Student: How can a binder cover a site where exposed hydrocarbon and an aromatic ring lie beside acidic side chains that prefer water or a charged partner? The target is an ECF subfamily RNA polymerase sigma-70 factor from Actinocorallia.

Its sequence is: MNNPVTAHHDDPTFLVRRAQRGDLTALATLLQQITPFIERICRPIASQDTPDAVQESLIVIYQNLGALEKPAAIYSWVRIIALREAIRVARIAGRVIATDVIEIVGSNSPQLGTEIRDVLGRLTPEHRTMLTLRHVQELDEQTVAKSLDLPLGTVRSRLFRARRAFRDAWEGEAAAG

The starting minibinder, of 69 residues, is: DDDLRGILRVFMIFFDQFMRSVEERLRRMMRSGDGSREGARRLRRLFRRKLSRLRAVFDELLRRLRRRR

Modelled complex:
Amino acid sequence: MNNPVTAHHDDPTFLVRRAQRGDLTALATLLQQITPFIERICRPIASQDTPDAVQESLIVIYQNLGALEKPAAIYSWVRIIALREAIRVARIAGRVIATDVIEIVGSNSPQLGTEIRDVLGRLTPEHRTMLTLRHVQELDEQTVAKSLDLPLGTVRSRLFRARRAFRDAWEGEAAAG
Amino acid sequence: DDDLRGILRVFMIFFDQFMRSVEERLRRMMRSGDGSREGARRLRRLFRRKLSRLRAVFDELLRRLRRRR
């Protein structure tokens, strides 16, 4: 979170409630405050297409802000939207997404990120992407399915395989197949 | 007027992101030396789509202003 440290007035919950009630100044302030957070989420995934992903994220947030039931969840909700939009943009651009996702893991947990990053790097791009979306970015299975344009059952089976591949690589030996 | 100022602030946030997108895409095209015809067509479609999305945001902001009055 890149919120200013000291003031109650920086509480995003308050801004969200005001924006939901139609306060356009509060909406502008909220959008300004979340933009760098969205950009930070999008950059490792969308790379050079980050401005595209940020723009789409802000539009989606603006259009759906009234549906956010718990204003205190604004940053979690925004993160989900930003990840989905960044993945969409990255899929249009091709294969760059897998490398960028690995960088996110390394950035967010330096010590664990180093070990996890090494293991993720040994997986197929498909397995790496599945694990990062589900377990690093904490998207639920349904959101992963929408982001990747896959049936939910397919997401579940691929996650199962990806977890097994990660476990095998983490332990340094192939599991008995 | 606070309503109009609020609308302009929100719109400028979206417009700034649109301009950043345009600048980045143009920068990449200039670095690659123009790209393929297919790439250029894709870029024009993308900009047209983004402009349409931006106009939709502006129209909605104007509708909110009318409802508040």
């Amino acid at each position: 979170m890149n919120n200013p440290v000291t003031a109650h007035h920086d509480d995003p919950t308050f801004l969200v409630r005001r924006a939901q009630r139609g306060d356009l100044t509060a909406l502008a302030t909220l959008l300004q405050q979340i933009t760098p957070f969205i950009e930070r989420i999008c950059r490792p995934i969308a790379s050079q297409d980050t401005p595209d992903a940020v723009q789409e994220s802000l539009i989606v947030i603006y259009q759906n802000l009234g549906a956010l039931e718990k204003p205190a969840a604004i940053y979690s909700w925004v993160r989900i939207i930003a990840l989905r939009e960044a993945i969409r943009v990255a899929r249009i651009a091709g294969r760059v997404i897998a490398t960028d996702v690995i960088e996110i893991v390394g950035s967010n947990s330096p010590q664990l990120g180093t070990e996890i990053r090494d293991v993720l790097g040994r997986l197929t791009p498909e397995h790496r992407t599945m694990l990062t979306l589900r377990h690093v970015q904490e998207l639920d299975e349904q959101t992963v399915a929408k982001s990747l344009d896959l049936p939910l059952g397919t997401v579940r089976s691929r996650l199962f395989r990806a977890r097994r591949a990660f476990r095998d690589a983490w332990e340094g030996e192939a599991a008995a197949g | 007027d606070d309503d109009l100022r609020g609308i302009l602030r929100v719109f400028m946030i979206f417009f700034d992101q649109f301009m950043r997108s345009v600048e980045e895409r143009l920068r990449r095209m200039m670095r690659s030396g123009d790209g393929s015809r297919e790439g250029a067509r894709r870029l024009r479609r993308l900009f047209r789509r983004k402009l349409s999305r931006l106009r939709a945001v502006f129209d909605e902001l104007l509708r909110r202003l009318r409802r508040r009055r």

Tutor: The binder meets that mixed surface with two helices. All structures and outcomes here are model predictions, and experiments might show something different. Each design is built from, and compared with, the best so far, called the reference.

Student: Binder V57 and L61, in the second helix, both rest against target Y62. What happens with V57G and L61Y?

Tutor: Predicted binding is greatly reduced, and no reliable bound arrangement emerges. Glycine may loosen the helix and tyrosine may crowd the target's ring, but their effects cannot be separated.

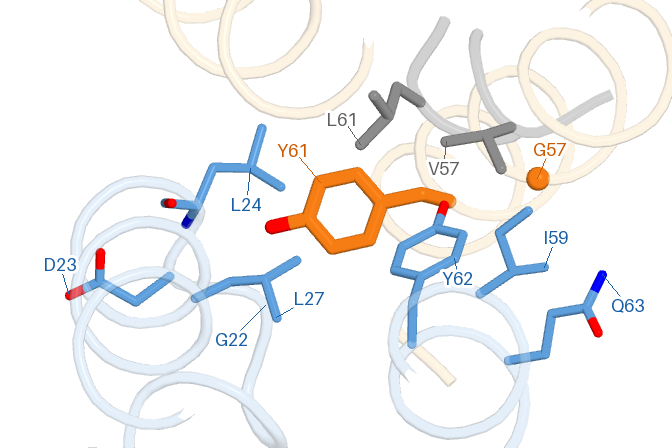
V57G and L61Y are overlaid on the earlier pose near target L24 and Y62, with old side chains gray, new ones orange and target residues blue. The close-ups each come from a single predicted structure, whose polar contacts are dashed; the text counts only contacts that most of the models share.

Student: What about R28V with L61V? Binder R28 touches target Q48 and pairs with D49, while binder L61 meets target Y62.

Tutor: Predicted binding is essentially unchanged, so the reference stays. V28 keeps target Q48 but loses the salt bridge, and V61 touches target L24 as well as Y62. The changes may be minor, or may offset each other.

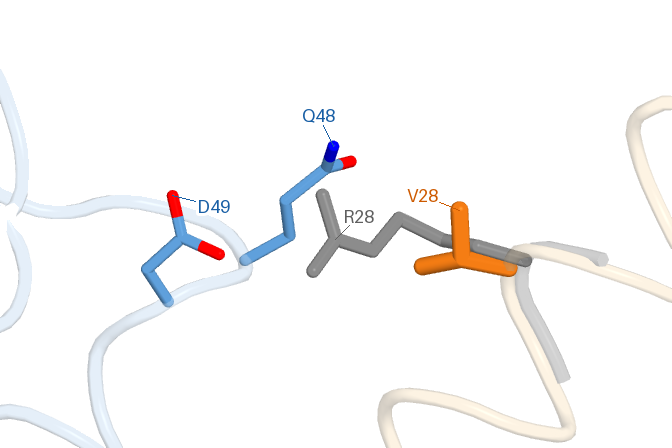
R28V is shown beside target Q48 and D49.

Student: Binder R25, in the first helix, forms salt bridges with target D49 and D52. How does R25Q fare?

Tutor: Predicted affinity stays about level. Q25 hydrogen bonds to target D49, and binder R31 gains a hydrogen bond to target Q48, perhaps compensating for the lost charge pairing. The replacement is not kept.

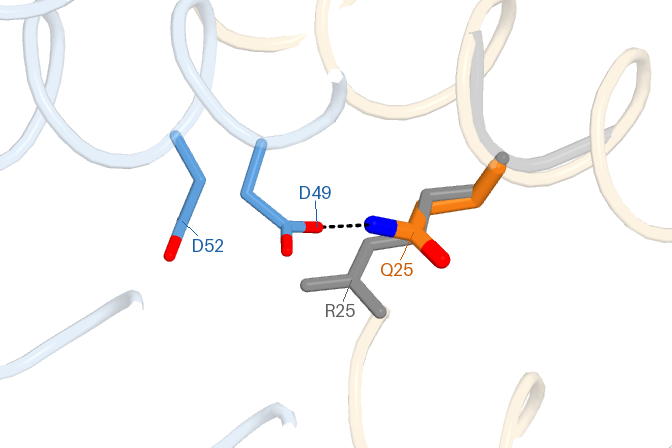
R25Q appears with target D49 and D52.

Student: Binder F14, on the same helix, nestles among target L31, L58, I59 and Y62. What does F14Y do?

Tutor: It is predicted to weaken binding sharply, leaving no dependable pose. Tyrosine adds only a hydroxyl, but this greasy patch probably offers that group too little room or no partner to replace water.

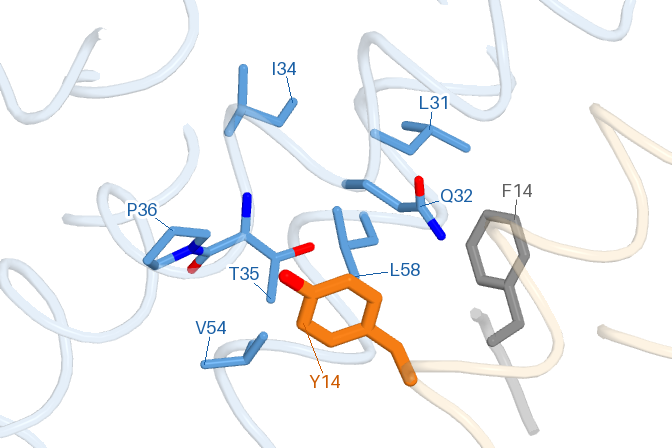
F14Y is laid onto the earlier pose near target L31, T35 and L58.

Student: Binder R9 lies against target A28 and hydrogen bonds to Q32, while binder E24 touches target Q48. What follows from R9H and E24A?

Tutor: The modelled interaction is about as strong as before, and neither is retained. H9 keeps target A28 without the hydrogen bond, and A24 contacts target P51. Neither original side chain seems essential.

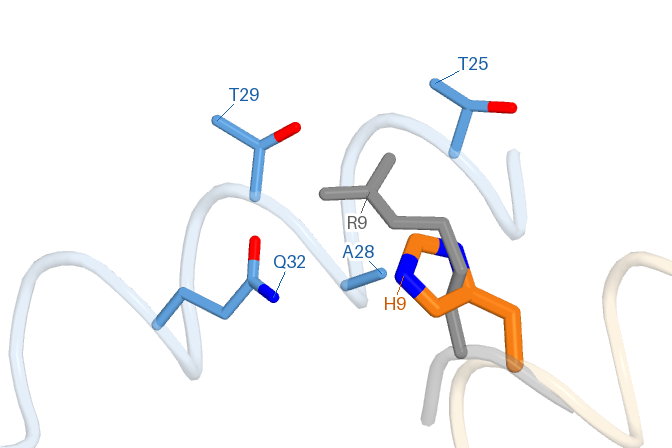
R9H is drawn with target A28 and Q32.

Student: And R9Y with E24R, at those same positions facing target A28, Q32 and Q48?

Tutor: Predicted affinity is lower, and the binder's placement becomes uncertain. The bulky ring might fit poorly, or reversing the charge on an arginine-rich helix might be costly.

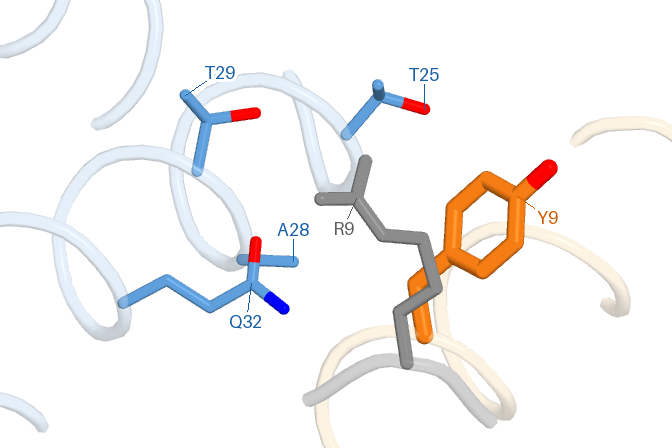
R9Y is shown near target T25, A28 and Q32.

Student: Binder I13 contacts target A28, L31 and Q32, and R68, in the binder's tail, hydrogen bonds to the backbone of target G22. What of I13A with R68Q?

Tutor: The modelled interaction gets weaker, with no trustworthy pose to inspect. Alanine would cover less hydrophobic surface and glutamine might not reach the backbone, so either could contribute.

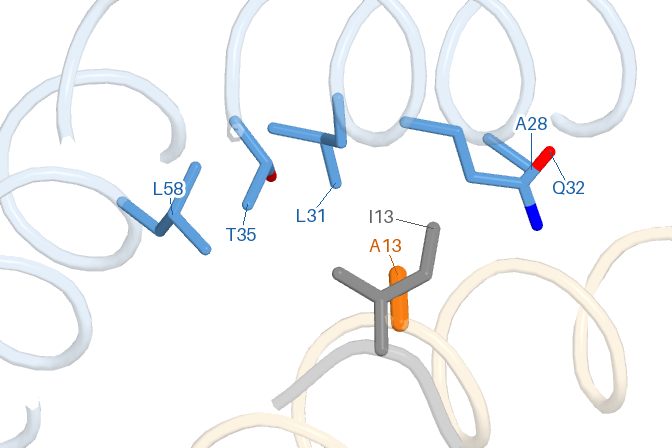
I13A appears beside target A28, L31 and Q32.

Student: Suppose the binder ring lying against target L31, L58, I59 and Y62 is exchanged through F14D.

Tutor: Predicted affinity decreases steeply, and the complex has no well-defined arrangement. Burying a carboxylate among hydrocarbons strips away its water without compensation. Together with F14Y, this suggests that the patch rejects polar groups.

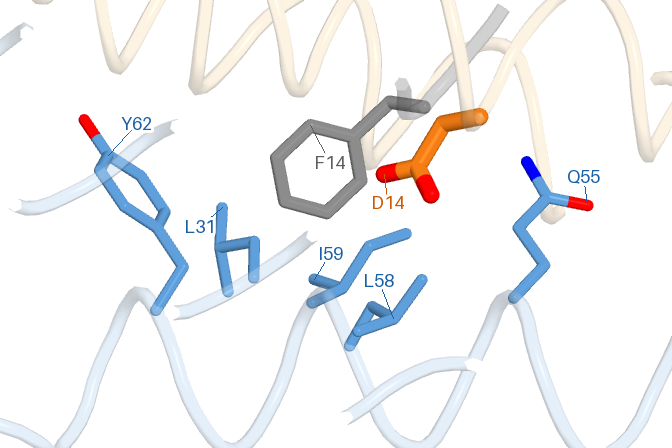
F14D is superimposed on the earlier pose among target L31, L58, I59 and Y62.

Student: How about R9T with L46P? Binder R9 meets target A28 and Q32, whereas binder L46, in the second helix, has no lasting contact with the target.

Tutor: Predicted binding is much reduced, and new contacts cannot be assigned. Proline lacks the backbone hydrogen that a helix needs, so damage to the fold is plausible, although threonine may also contribute.

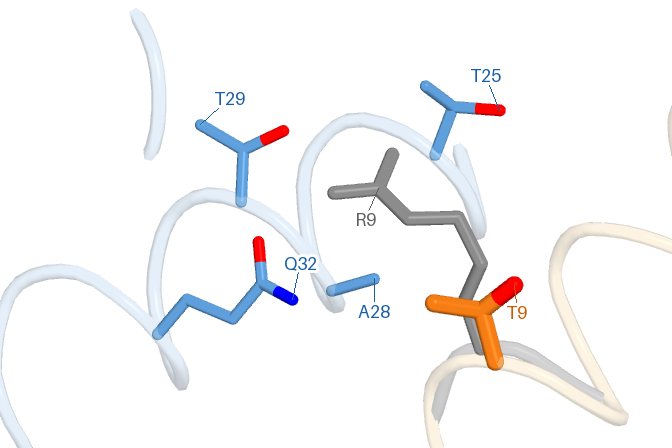
R9T is placed on the earlier pose near target A28 and Q32.

Student: Binder E24 touches target Q48, and binder R64 leans on target Y62. What comes of E24K and R64A?

Tutor: The pair is predicted to weaken binding, and the pose is unresolved. Both designs with a positive residue at binder position 24 lose ground, unlike the one with alanine. Charge may matter, but so may the packing that R64 supplies.

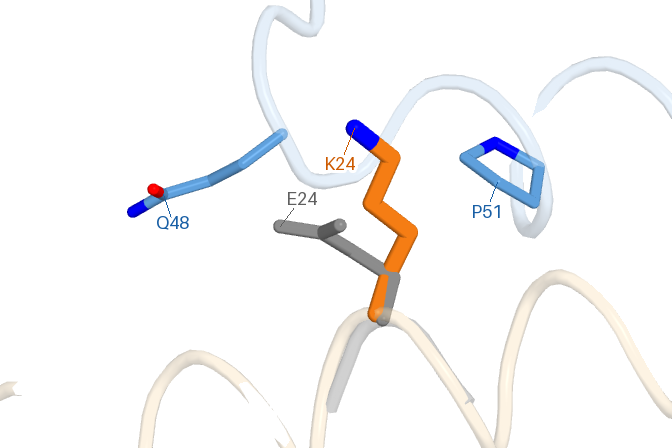
E24K is drawn beside target Q48 and P51.

Student: What does R9G do alone, removing the side chain that meets target A28 and Q32?

Tutor: Predicted affinity decreases, with no clear docking geometry. Glycine offers no side chain for packing and makes a helix more flexible, and either could explain the loss.

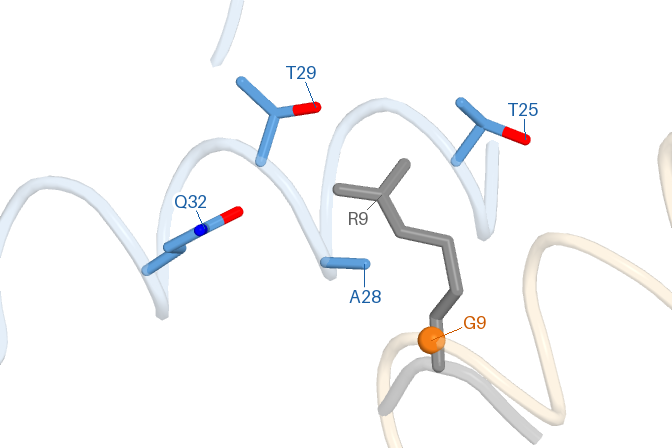
R9G is shown with target A28, T29 and Q32.

Student: And if R9Q replaces that same arginine, next to target A28 and Q32?

Tutor: Predicted binding is about unchanged, so the starting design remains the reference. Q9 only grazes target T25 and A28. Since histidine also seems tolerated, this position may need a side chain that suits the helix and the available space more than any particular hydrogen bond.

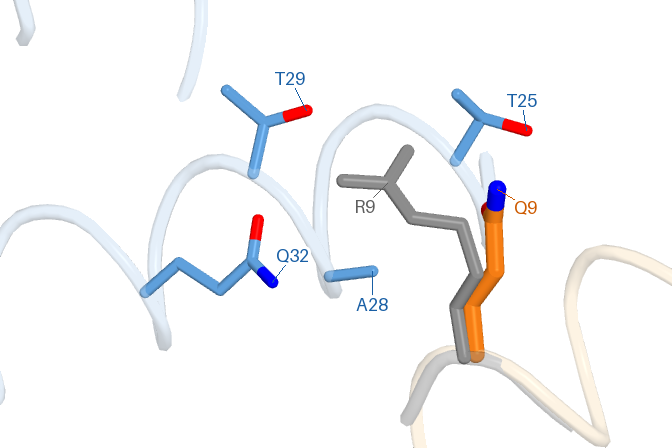
R9Q appears near target T25, A28 and Q32.

Student: Binder Q17, midway along the first helix, sits against target V54 and Q55. What is the effect of Q17L?

Tutor: Predicted binding is improved, and this becomes the reference. L17 touches the same residues, probably covering the valine without the cost of burying an amide. Nearby, binder V10 gains target L31, and the backbone of binder F14 hydrogen bonds to target Q55. In exchange, binder I13 loses target A28, F14 loses target Y62, and binder R20 approaches the like charge of target R43.

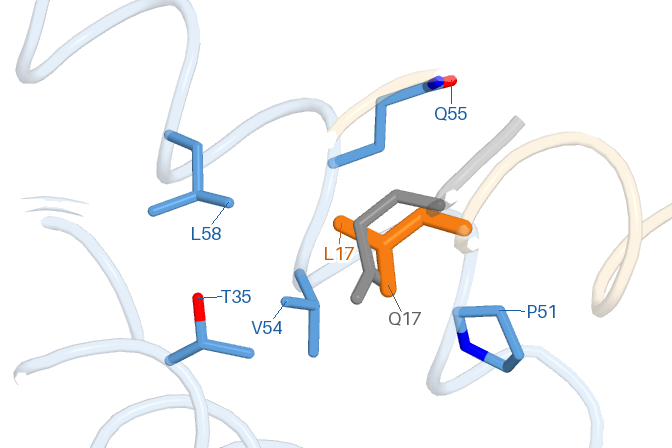
Q17L is shown among target P51, V54, Q55 and L58.

Student: In this reference, binder V57 contacts target I59 and Y62, and binder E60 just brushes that tyrosine. What about V57T with E60L?

Tutor: Predicted affinity is lower, so both are dropped. L60 does settle against target Y62, but T57 loses it and scarcely reaches I59. A hydroxyl in place of a methyl may suit this patch poorly, though the pair does not isolate that effect.

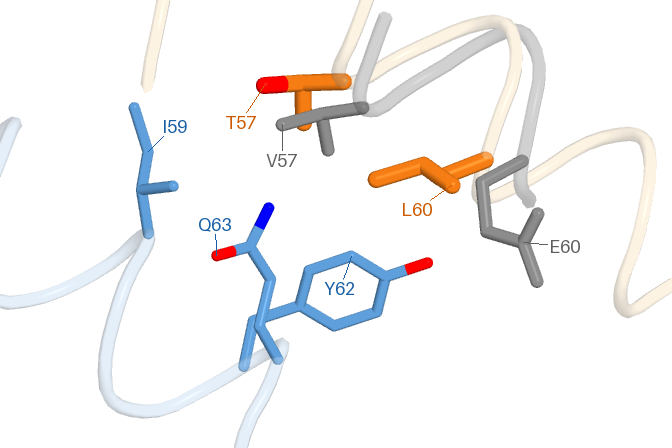
V57T and E60L are drawn with target I59, Y62 and Q63.

Student: Binder F14 now touches target L31, Q55, L58 and I59. How does F14L turn out?

Tutor: The modelled interaction gets stronger, and F14L joins Q17L in the reference. L14 keeps the backbone hydrogen bond to target Q55 and lies against L58 and I59, while both it and binder I13 lose target L31. The contacts alone do not explain the gain. Leucine stays nonpolar, unlike tyrosine or aspartate, and may fit more easily than a rigid ring.

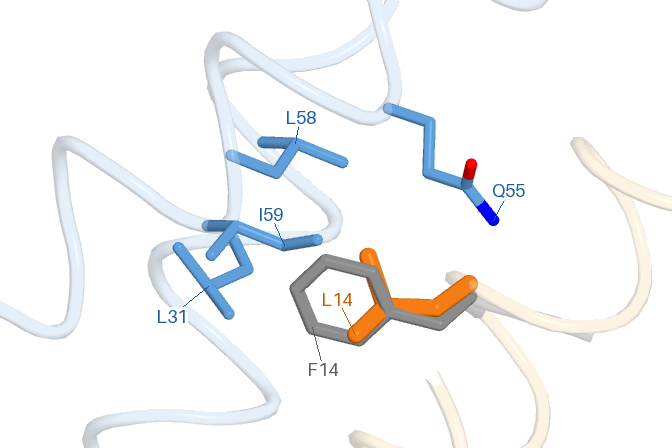
F14L appears among target L31, Q55, L58 and I59.

Student: Binder R25 still pairs with target D49 and D52. What happens with R25P?

Tutor: Predicted affinity is far lower, and the reference stands. P25 makes no persistent contact, and binder S21 trades its hydrogen bond to target D52 for simple contact with P51 and D52. Because glutamine is tolerated here in the starting design, helix distortion or the loss of all polar bonding seems a likelier cause than lost charge alone.

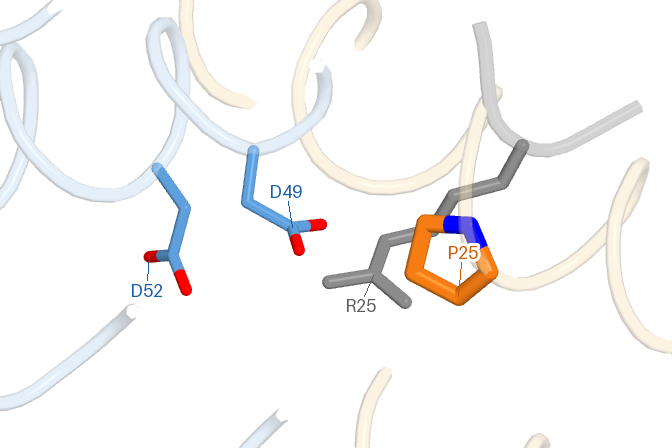
R25P is shown beside target D49 and D52.

Student: Early in the first helix, binder D3 hardly reaches target L24, and binder V10 rests on target L27, A28 and L31. What do D3Q and V10I bring?

Tutor: Predicted affinity increases, and both are carried forward. Q3 hydrogen bonds to target D23 and the backbone of L24, while I10 keeps valine's partners. Binder R68 loses its bond to target G22. Glutamine may relieve repulsion near an aspartate and isoleucine may fill space better, but neither can take sole credit.

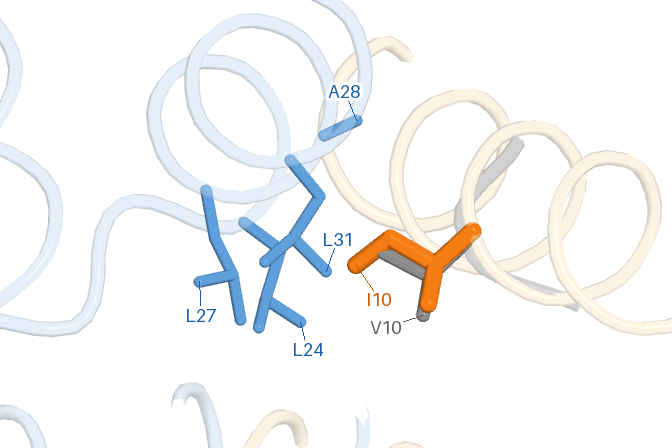
V10I is drawn with target L24, L27, A28 and L31.

Student: Here binder I13 contacts target L31 and Q32, and binder F18 only skims target Q55. What about I13L with F18L?

Tutor: Predicted binding is effectively unchanged, so neither is adopted. L13 adds target L58 to its partners, and L18 remains marginal. Both replacements preserve hydrophobic character, which may be why they matter little.

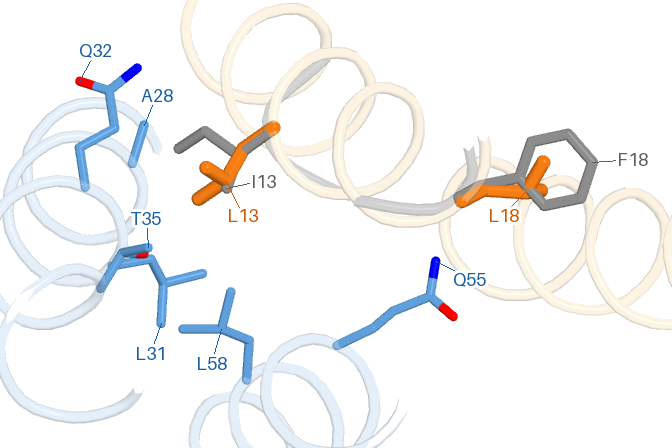
I13L and F18L appear with target L31, Q32, Q55 and L58.

Student: Which design is best overall?

Tutor: The one carrying D3Q, V10I, F14L and Q17L. Its predicted binding is greatly improved over the start, and its interface is modelled with confidence.

Its sequence is: DDQLRGILRIFMILFDLFMRSVEERLRRMMRSGDGSREGARRLRRLFRRKLSRLRAVFDELLRRLRRRR

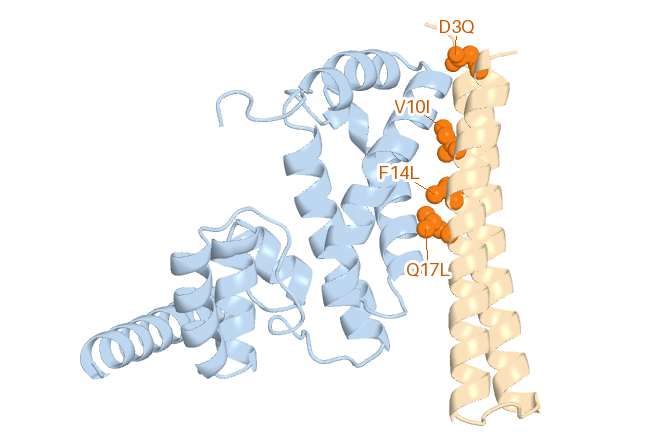
The whole final complex shows the target in pale blue and the binder in pale orange, with side chains that differ from the start as orange spheres.

Student: What does this target want from a binder, then?

Tutor: The predictions favor an aliphatic stripe on the first helix, with binder I10, I13, L14 and L17 covering target L27, A28, L31, V54, L58 and I59. The leucines have the clearest support, since each helps as a lone replacement. On the second helix, the predictions favor keeping nonpolar V57 and L61, which join E60 and R64 around target Y62.

Polar residues border this core. Binder Q3 bonds to target D23, while binder R20, R25, R28, K50 and R53 pair with the target's acidic E39, D49, D52 and E56. Some of the border appears adaptable, as glutamine can stand in at binder position 9 or 25.

The predictions argue against polar groups at binder position 14 and against proline or glycine within the helices. More tentatively, because the evidence comes from paired replacements, they disfavor alanine at 13, positive charge at 24 and threonine at 57.